Side-chain changes in a minibinder against a bacterial asparaginase

The surface of bacterial asparaginase covered by this binder consisted of a strand, the loop that followed it, and a neighboring helix. It offered exposed backbone groups along the strand and loop, and a stretch of nonpolar side chains bordered by charged ones.

The target sequence was: MAKRQIALISTGGTIEKTYDELSGVLHNRVSVLDVMLASLQLEGIDIVRVPLLNKDSLDMSDDDHRLIAETAGSMARAHAGVVIVHGTDTLAVTGETTVELLGTPRVPVVLCGAMRPYVMRNTDAVQNLTEALLAVQLVAPGVYVAMHNQVLRFPGVVKDRERGIFVRSAK

The starting binder, a helical protein of 63 residues, was: SELIDEIFAAFFELADKPGLSDEEAAKILLKEFNEKQRKIFKRILKKLIKHNPRYEDLEKFLN

A model of the two together, with the target as the first chain:
């Protein structure tokens, strides 16, 4: 049975903070994202890594958000689904930019991030990555965030900074 | 376009293979691509280098 190819675009953020056990020895492409993916049993899909950016989302320019959206469009035309790992502070900006630029992509585009890094005992990183990788296979074509047991479709999504979750905007 | 998307995907698919560096992937593709594909690929590399220090060493392939 042919596996579906899911593009995983990495842009930085808490969800993928790099762990480097043997700096300099490995010349290293070791990332916590690779560690998390290796811990998952992902039947029926292959992940194609797209290491696009590595920025705190608060440091992203409008150009960065646009590059992510354009890249998601390109990957959506070549793969069965797209997952974007992203810092949570401006994740919604990227999500809105993506729907503005692409409309409804041919396959789902799902953003996710984390509030607590992988190295913390109570991390949400593995949960959110797992949810995004499942959601991308199940939802209708569109642009979404999948985190914290929710899947929310753009446009009309904002971060509730007090609760640390995404919600529908009050419009 | 479809060609730009194919070249973009080809780079990341090749660079994702175990034991292959970004530099080795770029070298392979530049050897395999025709002149039109090379021009598109160099534009893609220029964008990547601009936005991600990971790709800084690929600047040598831009001329």
């Amino acid at each position: 049975m042919a596996k579906r190819q899911i593009a995983l675009i990495s842009t930085g953020g808490t969800i993928e903070k790099t762990y480097d056990e043997l700096s300099g020895v490995l010349h290293n492409r070791v990332s916590v994202l690779d560690v998390m993916l290796a811990s998952l049993q992902l039947e029926g899909i292959d992940i194609v890594r797209v290491p696009l950016l590595n920025k705190d989302s608060l440091d992203m320019s409008d150009d960065d958000h646009r590059l992510i959206a354009e890249t998601a469009g390109s990957m959506a035309r070549a793969h069965a689904g797209v997952v974007i790992v992203h810092g949570t502070d401006t994740l919604a900006v990227t999500g809105e930019t993506t729907v503005e630029l692409l409309g409804t992509p041919r396959v789902p585009v799902v953003l996710c991030g984390a509030m607590r890094p992988y190295v913390m005992r109570n991390t949400d990183a593995v949960q959110n990555l797992t949810e995004a990788l499942l959601a991308v296979q199940l939802v209708a074509p569109g642009v979404y965030v999948a985190m914290h047991n929710q899947v929310l479709r753009f446009p009309g999504v904002v971060k509730d900074r007090e609760r640390g979750i995404f919600v529908r905007s009050a419009k | 376009s479809e060609l730009i998307d194919e070249i973009f995907a080809a780079f990341f698919e090749l660079a994702d293979k175990p034991g292959l560096s970004d530099e080795e992937a770029a070298k392979i593709l530049l050897k395999e691509f025709n002149e039109k594909q090379r021009k598109i690929f160099k534009r893609i590399l220029k964008k990547l280098i601009k936005h991600n220090p990971r790709y800084e060493d690929l600047e040598k392939f831009l001329n």

Nothing was measured at the bench; every structure and outcome described here came from computational prediction.

In the starting model, the binder's first helix placed Asp5 and Phe8 against the target helix, and Phe12, Glu13 and Asp16 along the target strand. Its third helix contributed Lys47 and His51, while Asn52 in the next loop and Arg54 and Tyr55 in the fourth helix gathered around target Pro51. Each mutant was made from the best design so far, called the incumbent, and compared with it.

The first mutant changed binder Tyr55 to Trp, and predicted affinity decreased. The tyrosine had rested against target Pro51 and formed a hydrogen bond with its backbone, whereas the mutant could not be placed reliably on the target. Tryptophan is also aromatic, but its larger ring carries its hydrogen-bond donor in a different position, which may have spoiled the fit.

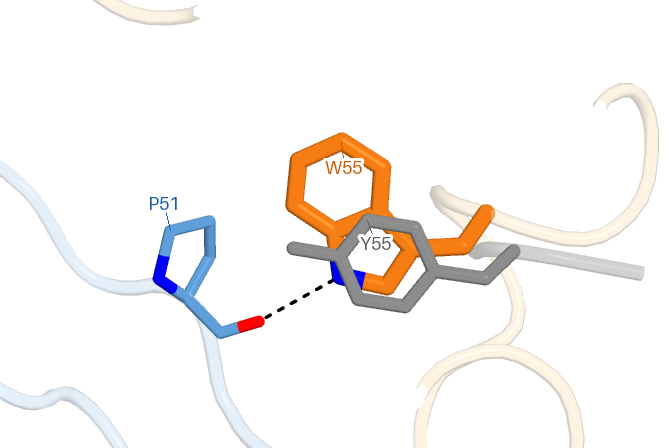
Binder Tyr55 to Trp beside target Pro51, with the old side chain in gray, the new one in orange and the target in blue. Here and below, any dashes link polar atoms that lie close in one sampled model; the discussion ignores those that don't recur across predictions.

Changing Tyr55 to Asn also had a negative predicted effect. No dependable model of the complex emerged. Asparagine can donate a hydrogen bond, but it was probably too short to reach the backbone of target Pro51, and it had no ring to lay against the proline.

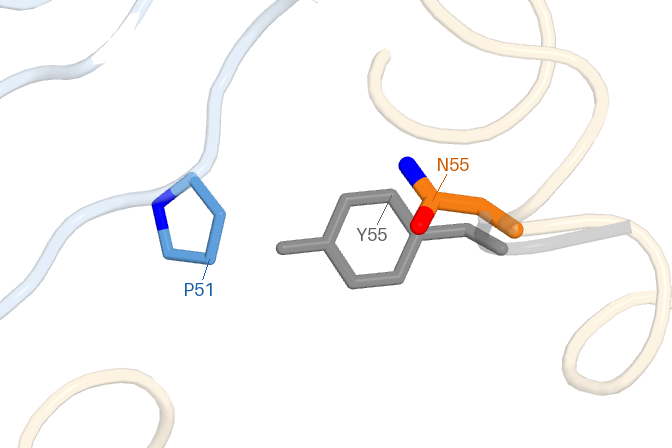
Tyr55 to Asn, overlaid on the incumbent's pose, with target Pro51.

Predicted affinity fell with the change of Asp16 to Arg. The aspartate had lain against target Arg49, so the mutant would have brought a long, positive side chain toward another positive one. Repulsion was a plausible cause, although the binder's position was too uncertain to show it.

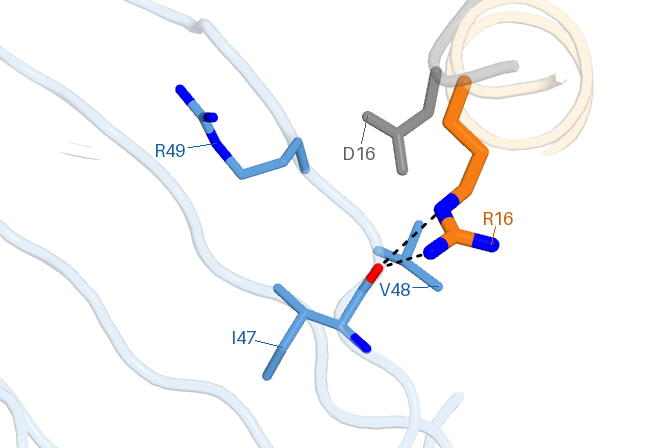
Asp16 to Arg near target Ile47, Val48 and Arg49.

A double mutant combined Asp5 to Tyr with Glu13 to Asn, and its predicted effect was negative. Asp5 had made a hydrogen bond to target Ser74 and a salt bridge to Arg77, while Glu13 had touched target Val48. The mutant had no well-defined binding position. Losing the salt bridge may have mattered, since tyrosine is uncharged, but the two changes could not be judged separately.

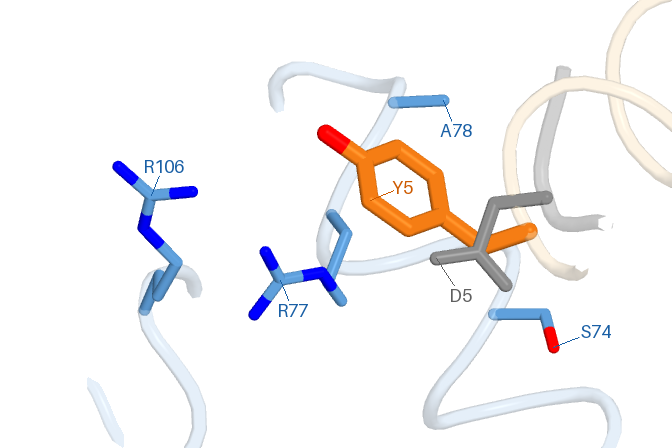
Asp5 to Tyr with target Ser74, Arg77, Ala78 and Arg106.

The change of Asn52 to Leu decreased predicted affinity. This binder asparagine had hydrogen-bonded to the backbone of target Pro51 and Leu52, and had also leaned on the latter residue. Leucine is similar in size but has no polar side-chain atoms, so it presumably left those backbone groups without a partner. The resulting complex was poorly defined.

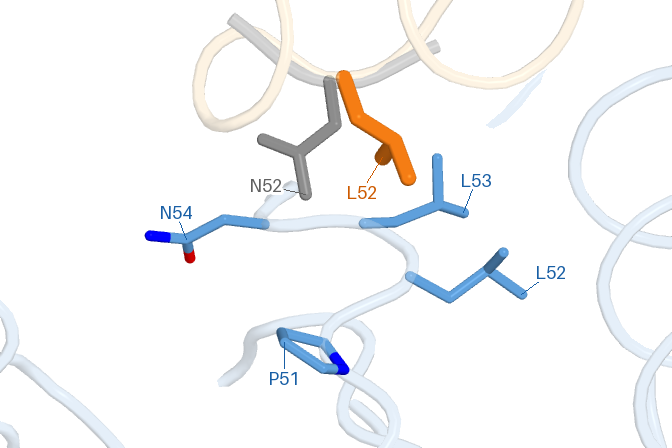
Asn52 to Leu, superimposed on the incumbent's pose, with target Pro51 through Asn54.

For Ile28 to Leu, in the binder's second helix, the predicted effect was negative. Ile28 had made no consistent contact with the target, yet the mutant could no longer be positioned with confidence. The interface contacts did not explain this result.

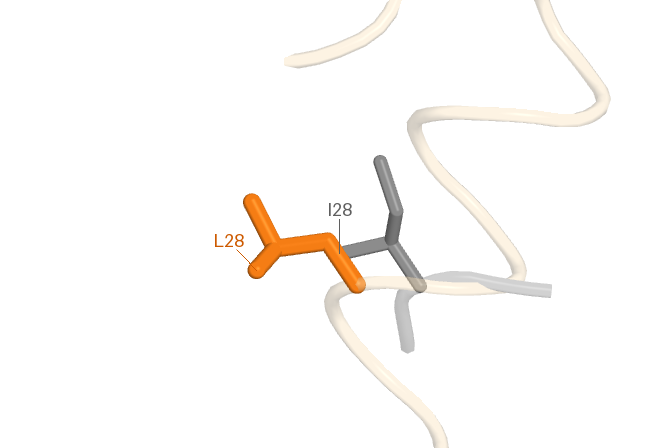
Ile28 to Leu, with no target residue near enough to be shown.

When Glu13 to Tyr was paired with Asn52 to Leu, predicted affinity decreased. The incumbent's Glu13 had met target Val48 and its Asn52 had held the target backbone, but neither replacement could be assigned reliable contacts. Since the leucine was unfavorable alone, the mutant showed only that the tyrosine did not rescue it.

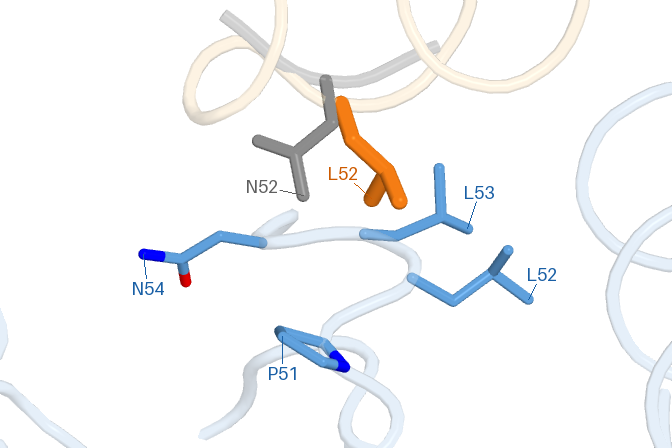
Asn52 to Leu from the double mutant, overlaid on the incumbent's pose, with target Pro51 through Asn54.

Changing binder Asn52 to Lys lowered predicted affinity as well. The backbone hydrogen bonds to target Pro51 and Leu52 gave way to an uncertain arrangement. Lysine is polar, but it is long and can only donate hydrogen bonds. Taken with the leucine result, this suggested that the site suited a short amide able both to donate and to accept.

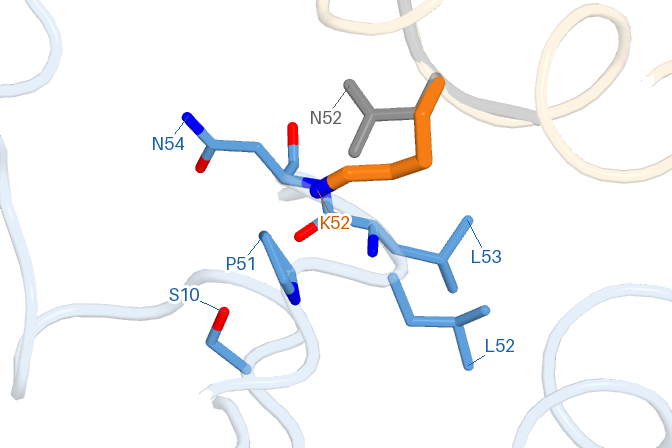
Asn52 to Lys, placed on the incumbent's pose, with target Ser10 and Pro51 through Asn54.

The predicted effect of Phe12 to Pro was negative. The phenyl ring had covered target Val50 and Pro51, and the mutant found no convincing position. Proline removes much of that nonpolar surface and also lacks the backbone NH that a helix uses for hydrogen bonding, so either lost contact or a distorted helix could have been responsible.

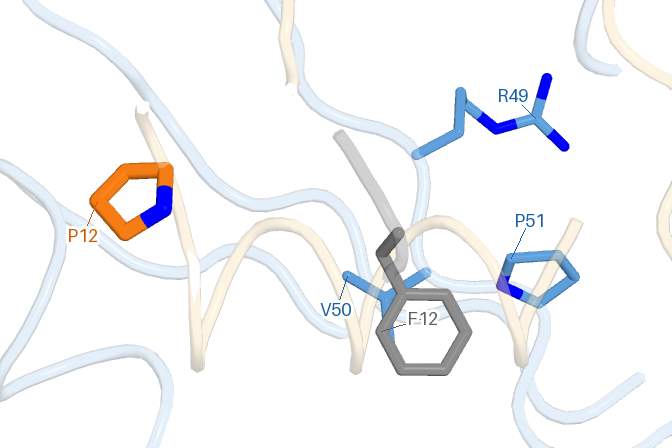
Phe12 to Pro, overlaid on the incumbent's pose, with target Arg49, Val50 and Pro51.

Together, Ala9 to Met and Tyr55 to Met decreased predicted affinity. Ala9 had only grazed target Met75, Ala78 and His79, whereas Tyr55 had made a hydrogen bond to target Pro51 that methionine was ill equipped to replace. With both changed and no trustworthy model of the complex, neither could be singled out. The starting design remained the incumbent.

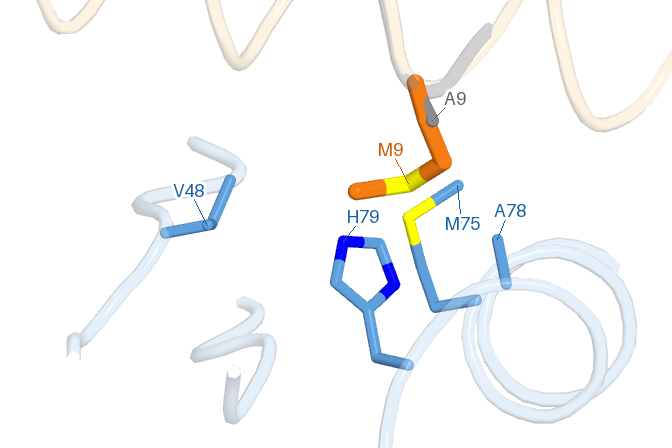
Ala9 to Met, superimposed on the incumbent's pose, with target Val48, Met75, Ala78 and His79.

Lys47 to Arg and Asp57 to Pro were made together, and predicted affinity increased. Arginine kept the lysine's salt bridge with target Glu70 and added contact with Leu67, although it came close to the like charge of target Arg66. Binder His51 also gained a hydrogen bond to target Asp63. Position 57 had no persistent target contact before or after. The broad guanidinium group may have suited this partly acidic, partly nonpolar patch, and proline may have stiffened the fourth helix, but their contributions were not separated. Both changes were carried forward.

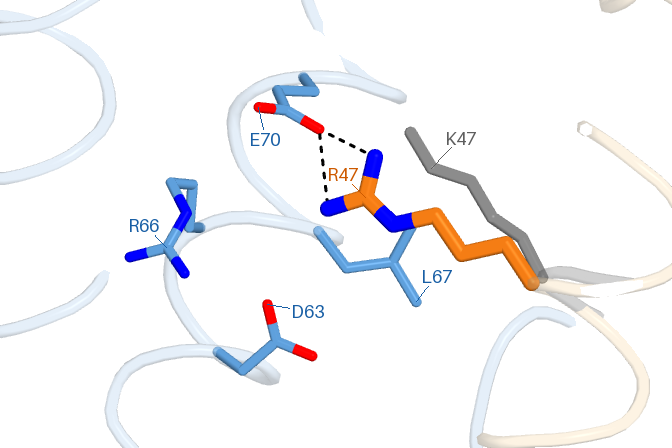
Lys47 to Arg among target Asp63, Arg66, Leu67 and Glu70.

On this new incumbent, Ala9 to Val had a positive predicted effect. Where alanine had scarcely reached target Met75, Ala78 and His79, valine settled against them, and binder Phe12 picked up contact with Met75. The extra methyl groups apparently filled a shallow, largely nonpolar space at the end of the target helix. Val9 was retained.

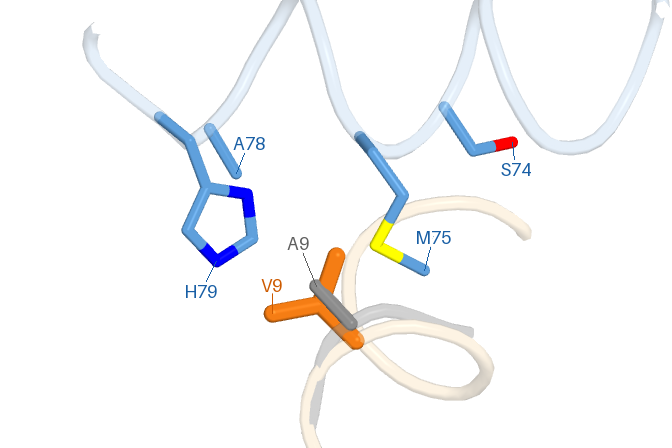
Ala9 to Val beside target Ser74, Met75, Ala78 and His79.

With Phe8 to Val, predicted affinity increased. The phenylalanine had spanned target Thr71, Ser74 and Met75, whereas valine touched only Ser74. Binder Asp5 now lay more closely against target Arg77, and Val9 lost its contact with target His79. The contacts alone did not account for the gain, though a smaller side chain may have let the two helices sit together more comfortably. This mutant became the incumbent.

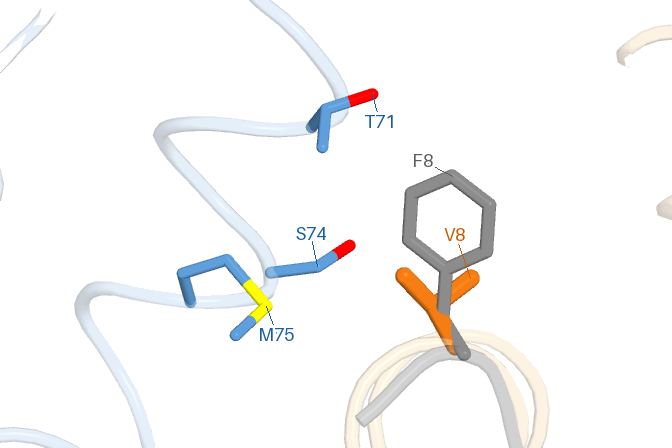
Phe8 to Val facing target Thr71, Ser74 and Met75.

Changing Leu48 to Trp left predicted affinity about the same. Leucine had brushed target Leu52, and the much larger tryptophan merely brushed Leu52 and Leu67. Binder Val9 regained target His79, while Asp5 lost its close fit against target Arg77. The added bulk seemed to find little to fill, and the incumbent kept Leu48.

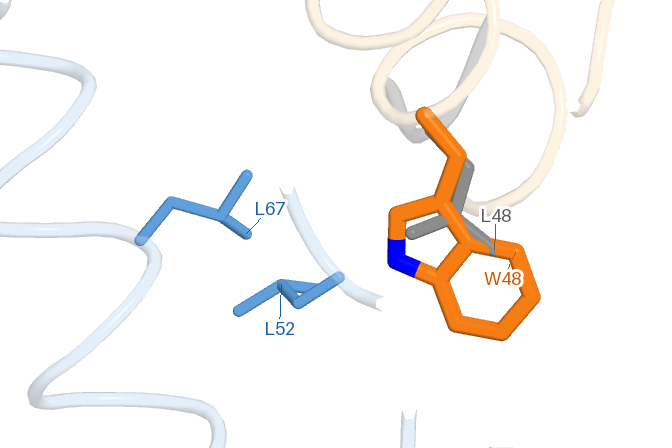
Leu48 to Trp near target Leu52 and Leu67.

The combination of Asp5 to Leu and Asn52 to Phe had a strongly negative predicted effect. Asp5 had made polar bonds to target Ser74 and Arg77, and Asn52 to the backbone of target Pro51 and Leu52. Neither hydrocarbon replacement could supply such bonds, which probably explained why no credible complex was obtained, although the share due to each was unknown.

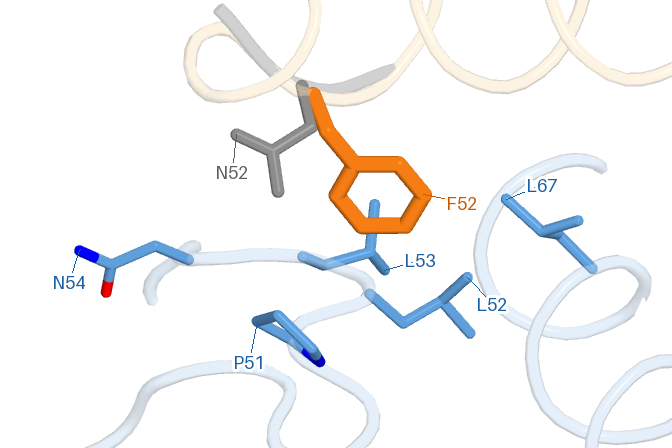
Asn52 to Phe, overlaid on the incumbent's pose, with target Pro51 through Asn54 and Leu67.

Predicted affinity decreased on changing Val9 to Gln. Glutamine stayed in touch with target Ala78 and formed a hydrogen bond to the backbone of Ser74, but gave up valine's contact with Met75. Elsewhere, binder Asn52 gained contact with target Leu53. A surface hydrogen bond must compete with water, and this one apparently did not repay the loss of nonpolar packing.

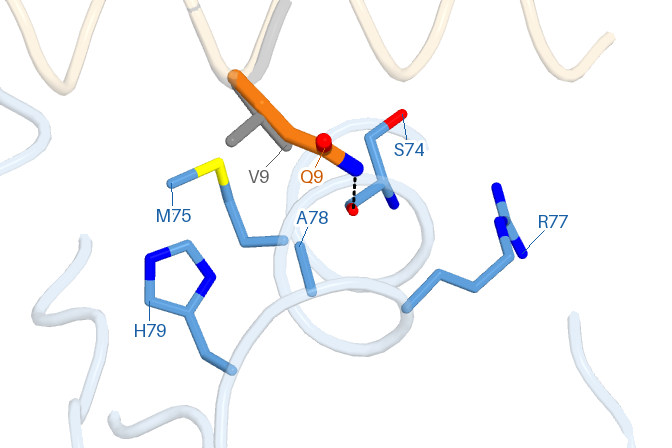
Val9 to Gln with target Ser74, Met75, Arg77, Ala78 and His79.

A mutant carrying Asp16 to Gln and Tyr55 to Gln showed a large decrease in predicted affinity. Gln16 still lay against target Val48 and Arg49, but lacked the hydrogen bond that the incumbent's Asp16 made to the Arg49 backbone. Gln55 only skimmed target Pro51, without the tyrosine's hydrogen bond. Binder Asn52 lost its own bond to Pro51, and the packing of His51 on target Leu53 and of Asp5 on target Arg77 disappeared. The pair of changes seemed to loosen the hold on the strand, with consequences across the interface.

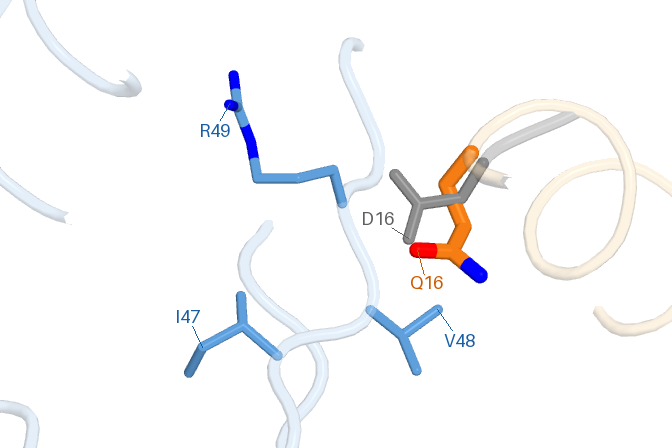
Asp16 to Gln alongside target Ile47, Val48 and Arg49.

When Phe12 to Trp was combined with Arg47 to Phe, predicted affinity dropped sharply. Trp12 touched target Val50 and Leu52 instead of Val50 and Pro51. The incumbent's Arg47 had formed salt bridges with target Asp63 and Glu70 and rested on Leu67, but Phe47 made no lasting contact. The binder shifted, losing the packing of Asp5 on target Arg77 and of Val9 on target Met75, as well as the hydrogen bond from His51 to target Asp63. The larger ring, the missing charge or both could have displaced it.

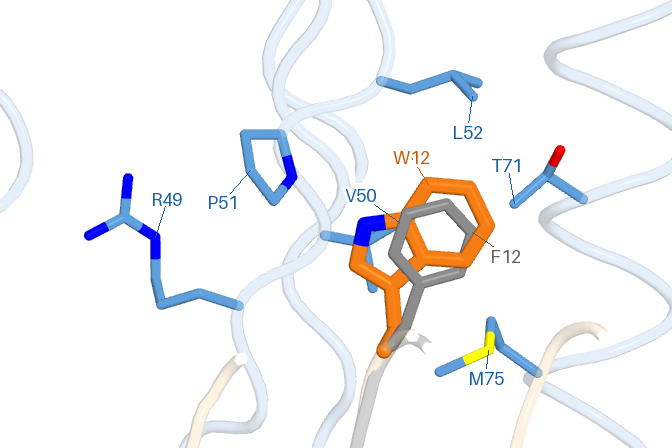
Phe12 to Trp with target Arg49 through Leu52, Thr71 and Met75.

The best design overall therefore carried Phe8 to Val, Ala9 to Val, Lys47 to Arg and Asp57 to Pro. Its predicted affinity was far higher than that of the starting binder, and its interface was modelled with confidence.

Its sequence was: SELIDEIVVAFFELADKPGLSDEEAAKILLKEFNEKQRKIFKRILKRLIKHNPRYEPLEKFLN

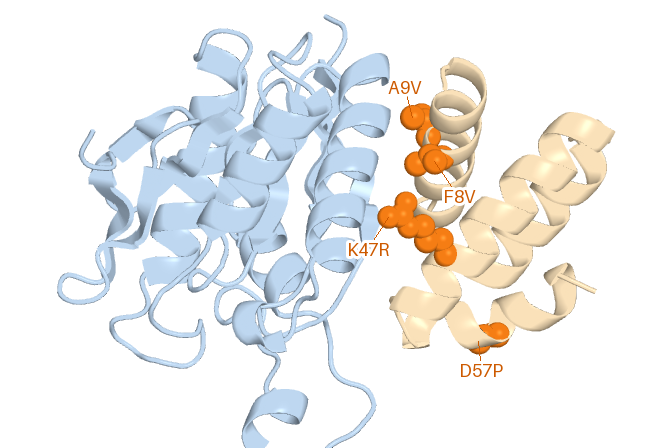
The whole final complex, with the target in pale blue, the binder in pale orange and the side chains that differ from the start as orange spheres.

Along the target strand and loop, the predictions favored side chains that could hydrogen-bond to exposed backbone: binder Asp16 to target Arg49, Asn52 to target Pro51 and Leu52, and Tyr55 to target Pro51. Binder Phe12 supplied nonpolar cover over target Val50 and Pro51, with Arg54 also resting on the proline. Every mutant that replaced Phe12, Asp16, Asn52 or Tyr55 had lower predicted affinity, even when the replacement was chemically similar.

Along the target helix, the predictions favored compact nonpolar residues at binder positions 8 and 9, with complementary charges at either end. Binder Asp5 paired with target Arg77, and Arg47, introduced together with Pro57, paired with target Asp63 and Glu70. Hydrogen bonds from binder His51 to target Asp63 and from Glu13 to target His79 completed this side. The changes to avoid, by these predictions, were hydrocarbon replacements for the polar anchors at positions 5, 47 and 52, a positive charge facing target Arg49, glutamine at position 9, and proline in the middle of the first helix.